# Mutating a nanobody against a Carboxydocella nucleotidyltransferase domain protein

The target was a polymerase beta nucleotidyltransferase domain-containing protein from Carboxydocella.

Target sequence: MSKESIYSLEDIKNKLEPIFRKFGLKRAAVFGSYARKEASMSSDVDLLVLLDDTFELEKYLKFEAAVKRALKKNVDILEYRCINPVMRDDILKEAIEIYGNKRQENTPGNS

Starting nanobody, numbered sequentially along the chain: QVQLVESGGGLVQAGGSLRLSCAASRRNARLLIMAWFRQAPGKEREFVAKINIRDDSTTYGDSVKGRFTISRDKGKNTVYLQMDSLKPEDTAVYYCAALALRPKNGLLLLKSYWGQGTQVTVSS

Computed backbone of the complex, before any changes:
């Protein structure tokens, strides 16, 4: 139970995983102050998400609302394919994946 | 940042017409889509219409297609919803929404913005 809205990454993962599954996300990660373990009570949660081509306006708006409701905090949403190439390496280096194929970097038993 | 202000709501007889307006003011944001949603008491918010800001293409919810028309003022960030052949089922609070890209530290963040809503009541 969060007292002051400084979530652990595990808290964020547990709160958002049902939403990511419901909306069919491929991947999601946390970046920014939460990923750097520098978050304060007032910090936004910075999410990096991979949205597929099924995300039209209505689906996105419902997704955004669900995430904000679950975290009860401001959330900045960055889409993987919209990362500025200049900043891509820095963002991806700090990002901590919280959703996706849990062993996507290796798939020896599944493929 | 985007602020959205709706106007034009009111009470109208079934079969009548209303025109809603949504004025958008923005700073440091690029509008992608503007849209209308509605919410009747006890029901989920429902998509009504959207317009793509770059090409003016439009899409309508099934329950309003053929009766409602979304448009915008060229050169302004104002959209309109012309509502014709109104039915009691169209009674709802109508919300203007926008999806935009907001630059922050070299990143383009997806952000939604919502107005406060305007009441439309269609009497039978």
């Amino acid at each position: 139970m969060s007292k002051e809205s400084i979530y652990s990454l595990e808290d964020i993962k547990n709160k958002l995983e049902p939403i990511f599954r419901k909306f069919g996300l491929k991947r999601a990660a946390v970046f920014g102050s939460y990923a750097r373990k520098e978050a304060s009570m007032s910090s936004d949660v910075d999410l990096l998400v991979l949205l597929d081509d099924t995300f039209e306006l209505e689906k996105y708006l419902k997704f955004e609302a669900a995430v904000k409701r679950a975290l009860k905090k401001n959330v900045d949403i960055l889409e993987y394919r919209c990362i500025n190439p200049v900043m891509r390496d820095d963002i991806l280096k700090e990002a901590i994946e919280i959703y996706g194929n849990k062993r996507q970097e290796n798939t020896p038993g599944n493929s | 940042q985007v602020q959205l202000v709706e106007s034009g709501g009111g009470l109208v007889q079934a079969g009548g017409s209303l025109r809603l307006s949504c004025a958008a003011s923005r700073r440091n944001a690029r509008l992608l889509i503007m849209a209308w949603f509605r919410q009747a008491p006890g029901k989920e918010r429902e998509f009504v219409a959207k317009i793509n800001i770059r090409d003016d293409s439009t899409t309508y919810g099934d329950s309003v297609k053929g009766r409602f028309t979304i448009s915008r003022d060229k050169g302004k960030n104002t959209v309109y919803l012309q509502m014709d052949s109104l039915k009691p089922e169209d009674t709802a609070v109508y919300y203007c929404a926008a999806l935009a890209l907001r630059p922050k530290n070299g990143l383009l963040l997806l952000k939604s913005y919502w107005g406060q809503g305007t009441q439309v009541t269609v009497s039978s």

All structures and changes in binding described here were computed, and none was confirmed by measurement.

1. Against the starting design, the K50→R variant lost heavily on predicted affinity. K50, in the binder's CDR2, packed against the target's helical L57. Arginine kept that contact and added a salt bridge to target E56, while binder L110 picked up target E79. These gains did not explain the loss, though the broader head of arginine may have fitted less well than lysine.

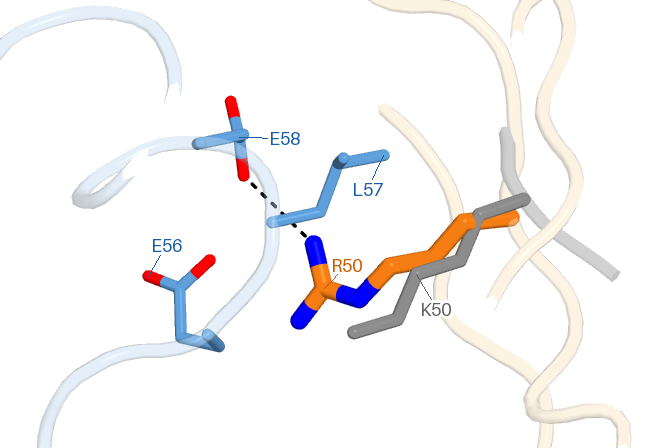
K50→R near target E56, L57 and E58, with the old side chain in gray, the new one in orange and target residues in blue. Here and below, any dashes link polar atoms that lie close in one sampled model; some don't hold up in repeat predictions, and the text doesn't count them.

2. The complex with the binder bearing N52→E was predicted to be tighter than the starting one. Neither asparagine nor glutamate at this CDR2 position made steady contact with the target, so the contacts left the gain unexplained. This candidate became the working design.

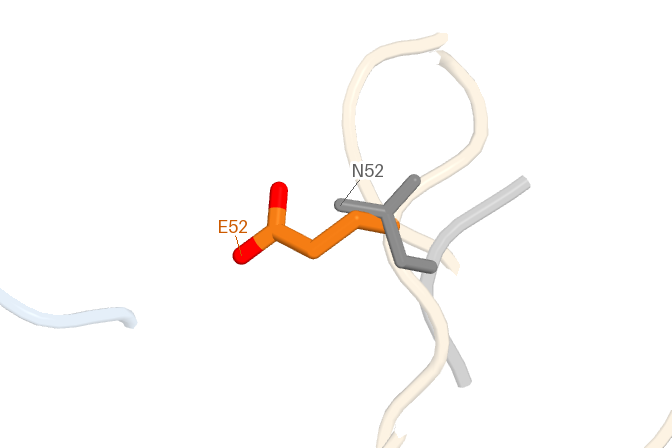
N52→E, with no target residue close enough to draw.

3. The P103→L variant was expected to bind more strongly than the working design. This CDR3 position had no steady target contact before or after, and binder L107 actually lost its packing on target L78. Removing proline's backbone constraint may have let the loop settle differently. The mutation joined N52→E in the working design.

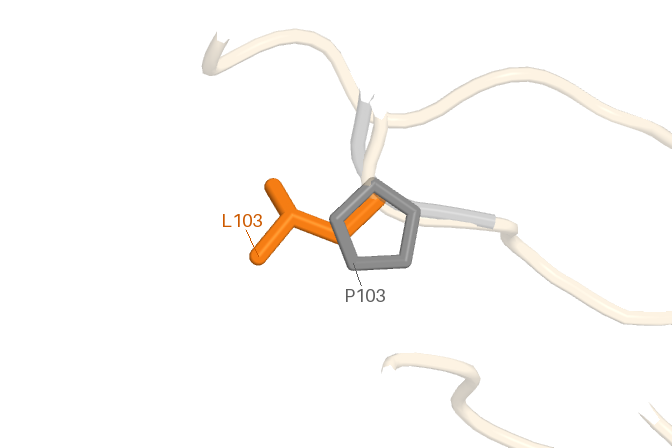
P103→L, with no target residue within drawing range.

4. L108→P made essentially no difference to predicted binding. The CDR3 leucine only grazed the target's L78 and C82, whereas proline packed against both. The closer contact brought no clear benefit, and L108 stayed.

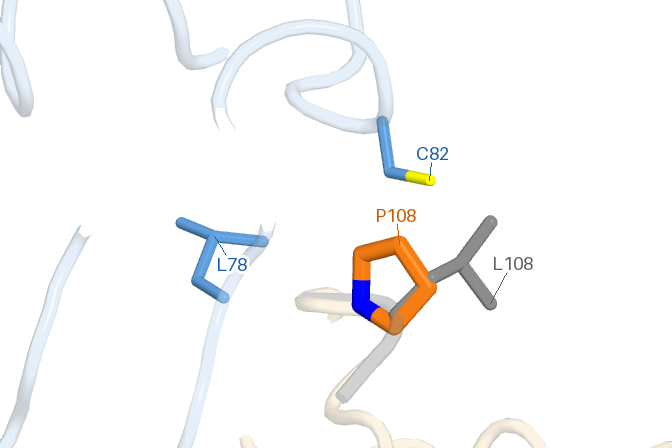
L108→P beside target L78 and C82.

5. The CDR3 mutation L108→I sharply weakened the binder's modelled hold on the target. Isoleucine brushed L78 and C82 just as leucine had, so contacts did not account for the drop. Since proline was tolerated here, the trouble may have been isoleucine's branching next to the backbone, which could strain the loop.

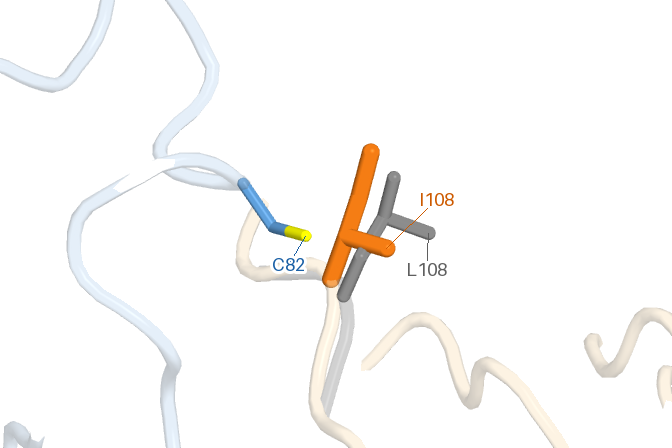
L108→I beside target C82.

6. Against the working design, the L107→V variant lost badly on predicted affinity. L107 reached from CDR3 into a hydrophobic patch formed by the target's F31, M87 and I91. Valine gave up all three and packed on L78 instead. One carbon shorter, it apparently could not reach far enough into the patch.

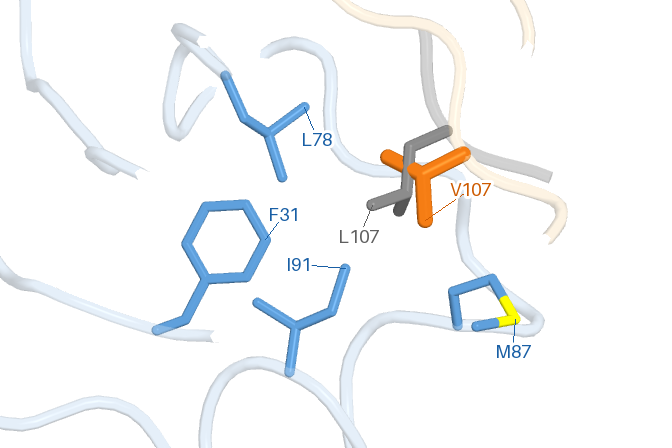
L107→V among target F31, L78, M87 and I91.

7. The complex with the binder bearing K50→V was predicted to be far looser than with the working design. Lysine had lain against target L57, but the valine variant could not be placed on the target with confidence. With arginine also faring poorly, neither positive charge nor hydrophobicity seemed sufficient, and lysine's long, slender shape may have mattered.

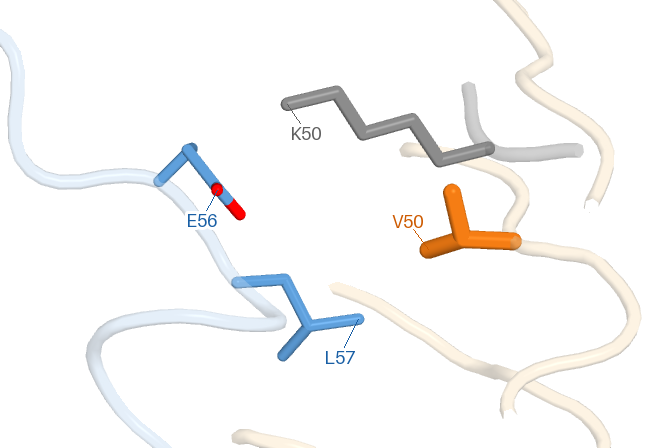
K50→V near target E56 and L57.

8. The I33→L variant was expected to bind much more weakly than the working design. Both side chains at this CDR1 position packed on target L57, so no lost contact explained the result. The two are isomers, which suggested that the site was sensitive to exactly where the side chain branched.

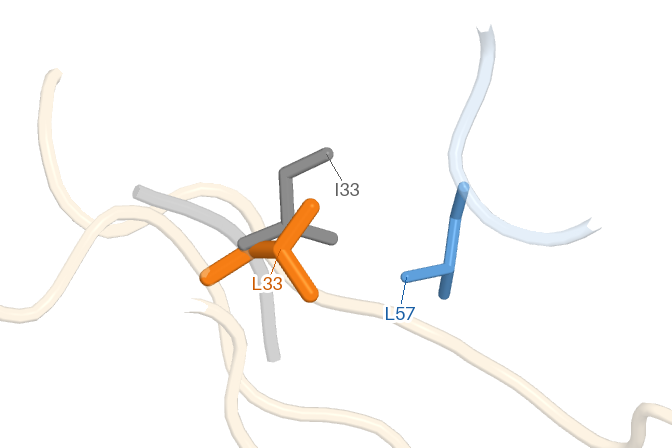
I33→L against target L57.

9. L99→Q severely impaired predicted binding. L99, in CDR3, packed on the target's helical L57 and Y60, and with glutamine no reliable binding arrangement emerged. A polar amide was probably a poor substitute against these aliphatic and aromatic side chains.

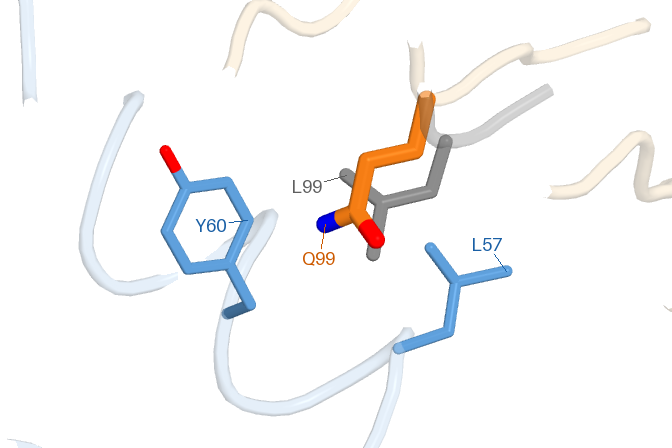
L99→Q near target L57 and Y60.

10. At the same CDR3 position, L99→D greatly weakened computed binding to the target. Here too, leucine's packing on L57 and Y60 gave way to an uncertain placement of the binder. Burying a carboxylate is costly, and together with glutamine this result pointed to a need for a nonpolar side chain.

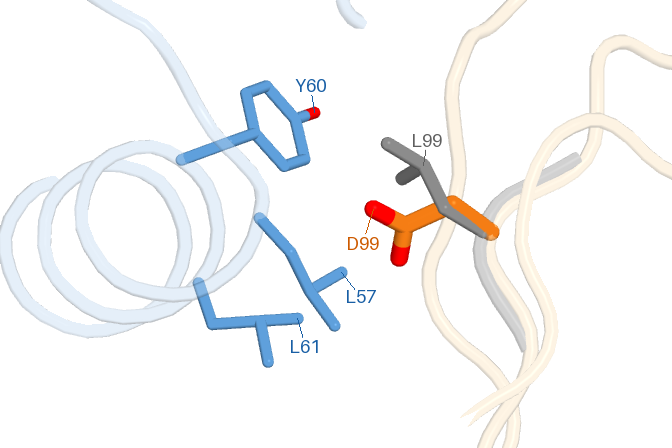
L99→D, overlaid on the earlier design's pose, near target L57, Y60 and L61.

11. Against the working design, the G106→K variant tied on predicted affinity. The CDR3 glycine lightly touched the target's N84 and M87, and lysine only skimmed M87. There seemed to be room for a long side chain but little for it to grip, and the mutation was not kept.

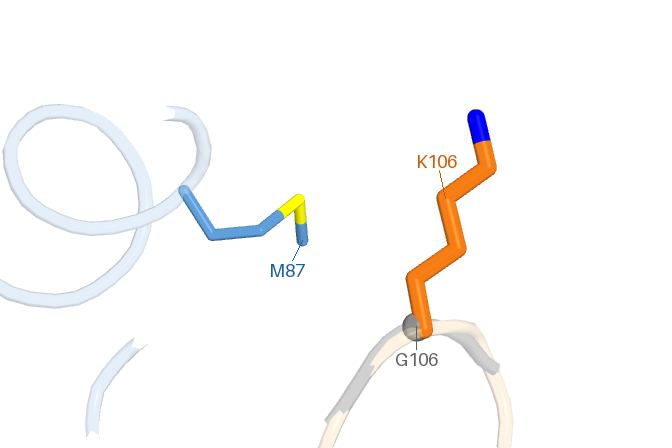
G106→K beside target M87.

12. The complex with the binder bearing N105→Q was predicted to be about as tight as with the working design. Both amides sat at the fringe of the CDR3 interface, just grazing target M87. The extra methylene found no new partner, and N105 remained.

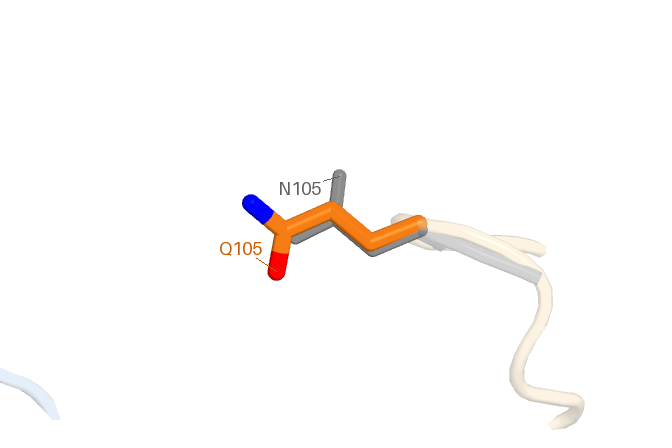
N105→Q, with no target residue near enough to show.

13. The G106→N variant was expected to bind on par with the working design. Asparagine made the same faint contacts with target N84 and M87 as glycine. Like lysine, it suggested that the loop did not depend on glycine's flexibility here, and it was likewise left out.

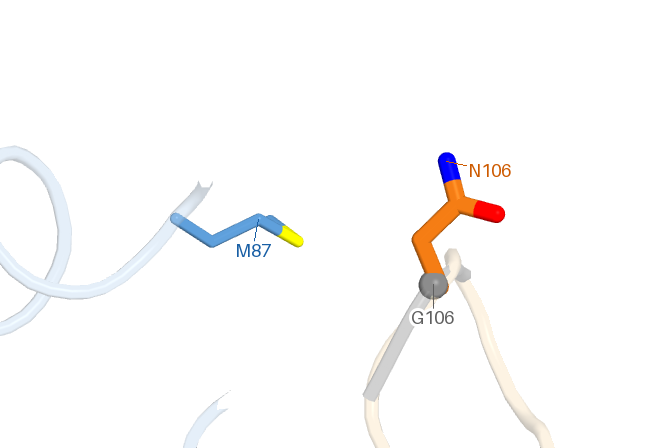
G106→N beside target M87.

14. L101→E strongly impaired predicted binding. Neither residue at this CDR3 position contacted the target steadily. Elsewhere, binder L107 regained target L78, while the binder's framework residue F37 lost its packing on target E58. The effect was presumably indirect, perhaps because leucine helped support the fold of the loop.

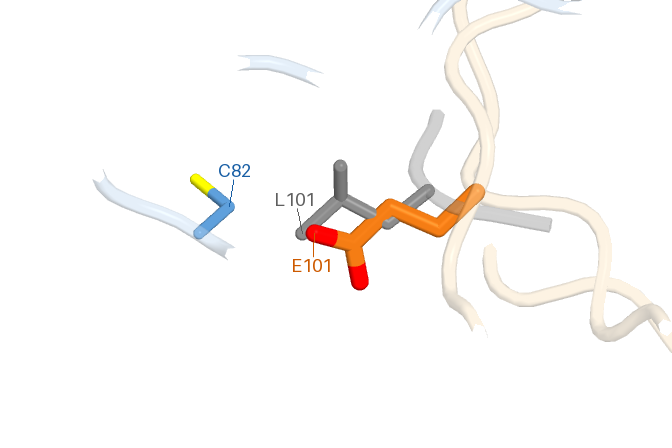
L101→E near target C82.

15. The CDR3 mutation S112→E drastically weakened modelled binding to the target. S112 had hydrogen-bonded to the target's helical E64 through both its backbone and its side chain. The glutamate variant yielded no dependable model of the complex. Replacing a small hydrogen-bond donor with a larger acid probably set two negative charges against each other.

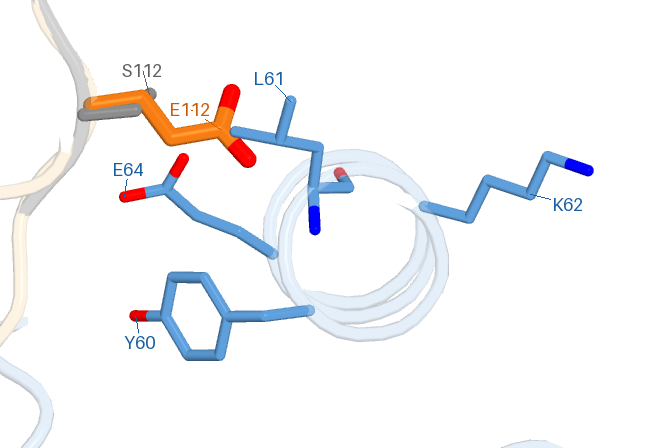
S112→E, overlaid on the earlier design's pose, near target Y60, L61, K62 and E64.

16. Against the working design, the R54→D variant came out level on predicted affinity. This CDR2 position made no steady target contact with either side chain, which may be why even a charge reversal went unnoticed. R54 was retained.

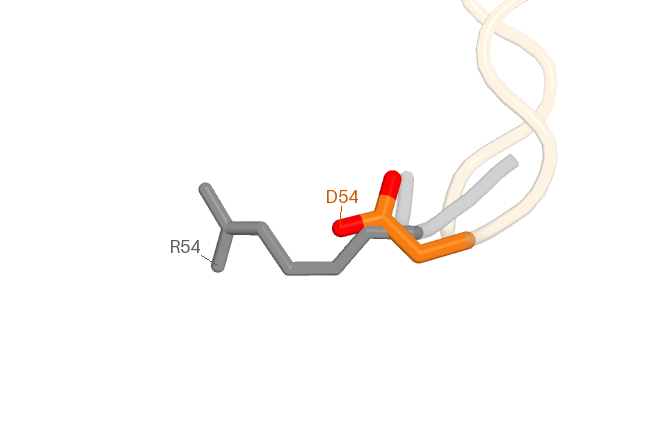
R54→D, with no target residue close enough to appear.

17. The complex with the binder bearing L110→N was predicted to be much looser than with the working design. L110, in CDR3, packed on target Y60, made a backbone hydrogen bond to it, and paired backbone to backbone with I77 on a target strand. Asparagine kept the packing and the strand pairing but lost the bond to Y60. Its smaller, polar side chain may have seated the loop less snugly.

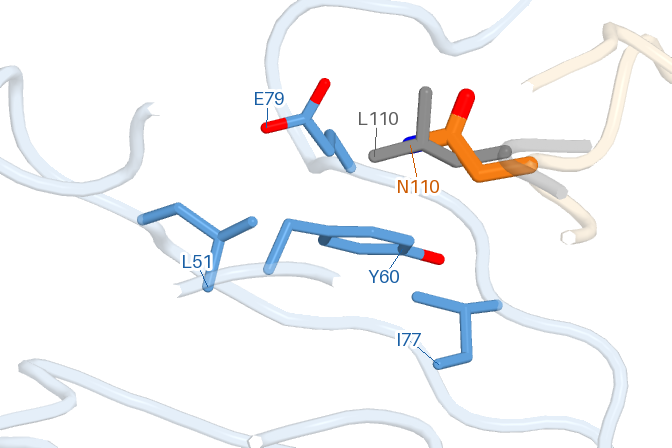
L110→N among target L51, Y60, I77 and E79.

18. The L101→W variant was expected to bind more weakly than the working design, though the drop was smaller than with glutamate. Tryptophan brushed target C82, where leucine had no steady contact. Binder G106 also gained a backbone hydrogen bond to target N84, and binder L107 packed on L78 again. These additions did not explain the decline, but both substitutions were consistent with leucine helping to shape CDR3.

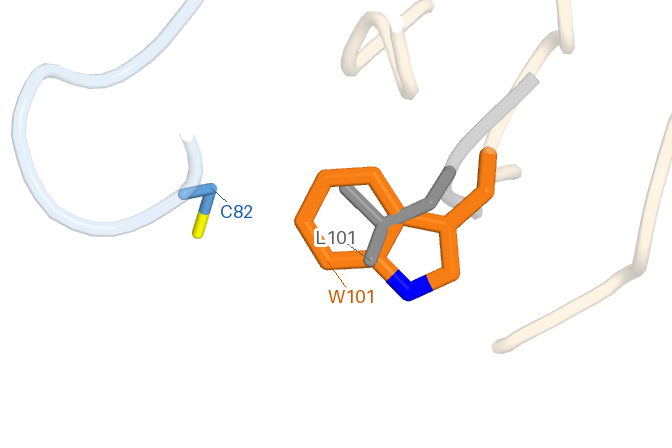
L101→W near target C82.

19. L110→Y substantially impaired predicted binding. Like asparagine, tyrosine kept the packing on target Y60 and the backbone pairing with I77, yet lost the hydrogen bond to Y60. A smaller and a larger residue thus had the same effect, suggesting that leucine's size and nonpolar shape held the backbone in position.

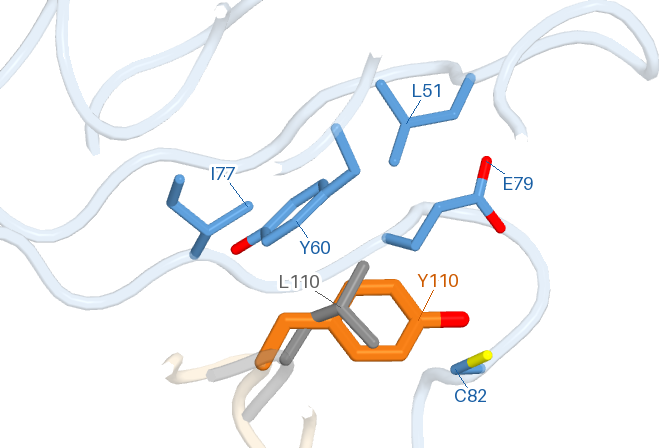
L110→Y among target L51, Y60, I77, E79 and C82.

The best design overall carried N52→E + P103→L. It was predicted to bind far better than the starting nanobody, with a confidently modelled interface, although neither mutated residue made steady contact with the target.

Final sequence: QVQLVESGGGLVQAGGSLRLSCAASRRNARLLIMAWFRQAPGKEREFVAKIEIRDDSTTYGDSVKGRFTISRDKGKNTVYLQMDSLKPEDTAVYYCAALALRLKNGLLLLKSYWGQGTQVTVSS

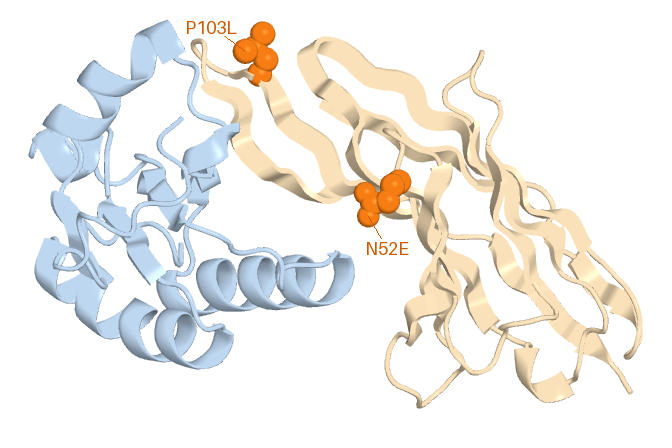
The final complex, with the target in pale blue, the binder in pale orange and the side chains that differ from the start as orange spheres.

For this target, the predictions favored a close nonpolar fit against the helix bearing L57, Y60 and L61. On the binder, that meant isoleucine at 33, lysine at 50 and leucine at 99, with framework residues F37, F47 and W114 covering target L57, E58 and L61. The rest of CDR3 supplied the other anchors: a leucine at 107 long enough to reach target F31, M87 and I91, a leucine at 110 seated on Y60 and paired with I77, and a small hydrogen-bond donor, serine, at 112 facing E64. Binder K104 formed salt bridges with target D44 and D76, L109 packed on D76 and L78, and K111 sat near the like charge of K68, but none of these three was varied.

The predictions argued against polar residues at binder position 99, an acid at 112, a shorter side chain at 107 and the replacements tried at 101 and 110. Even conservative swaps at 33, 50 and 108 were costly, and added contacts were no guarantee of better computed binding. Positions 54, 105 and 106 tolerated the changes tried. The favored design left the anchors intact and placed glutamate at 52 and leucine at 103, outside the direct contact surface.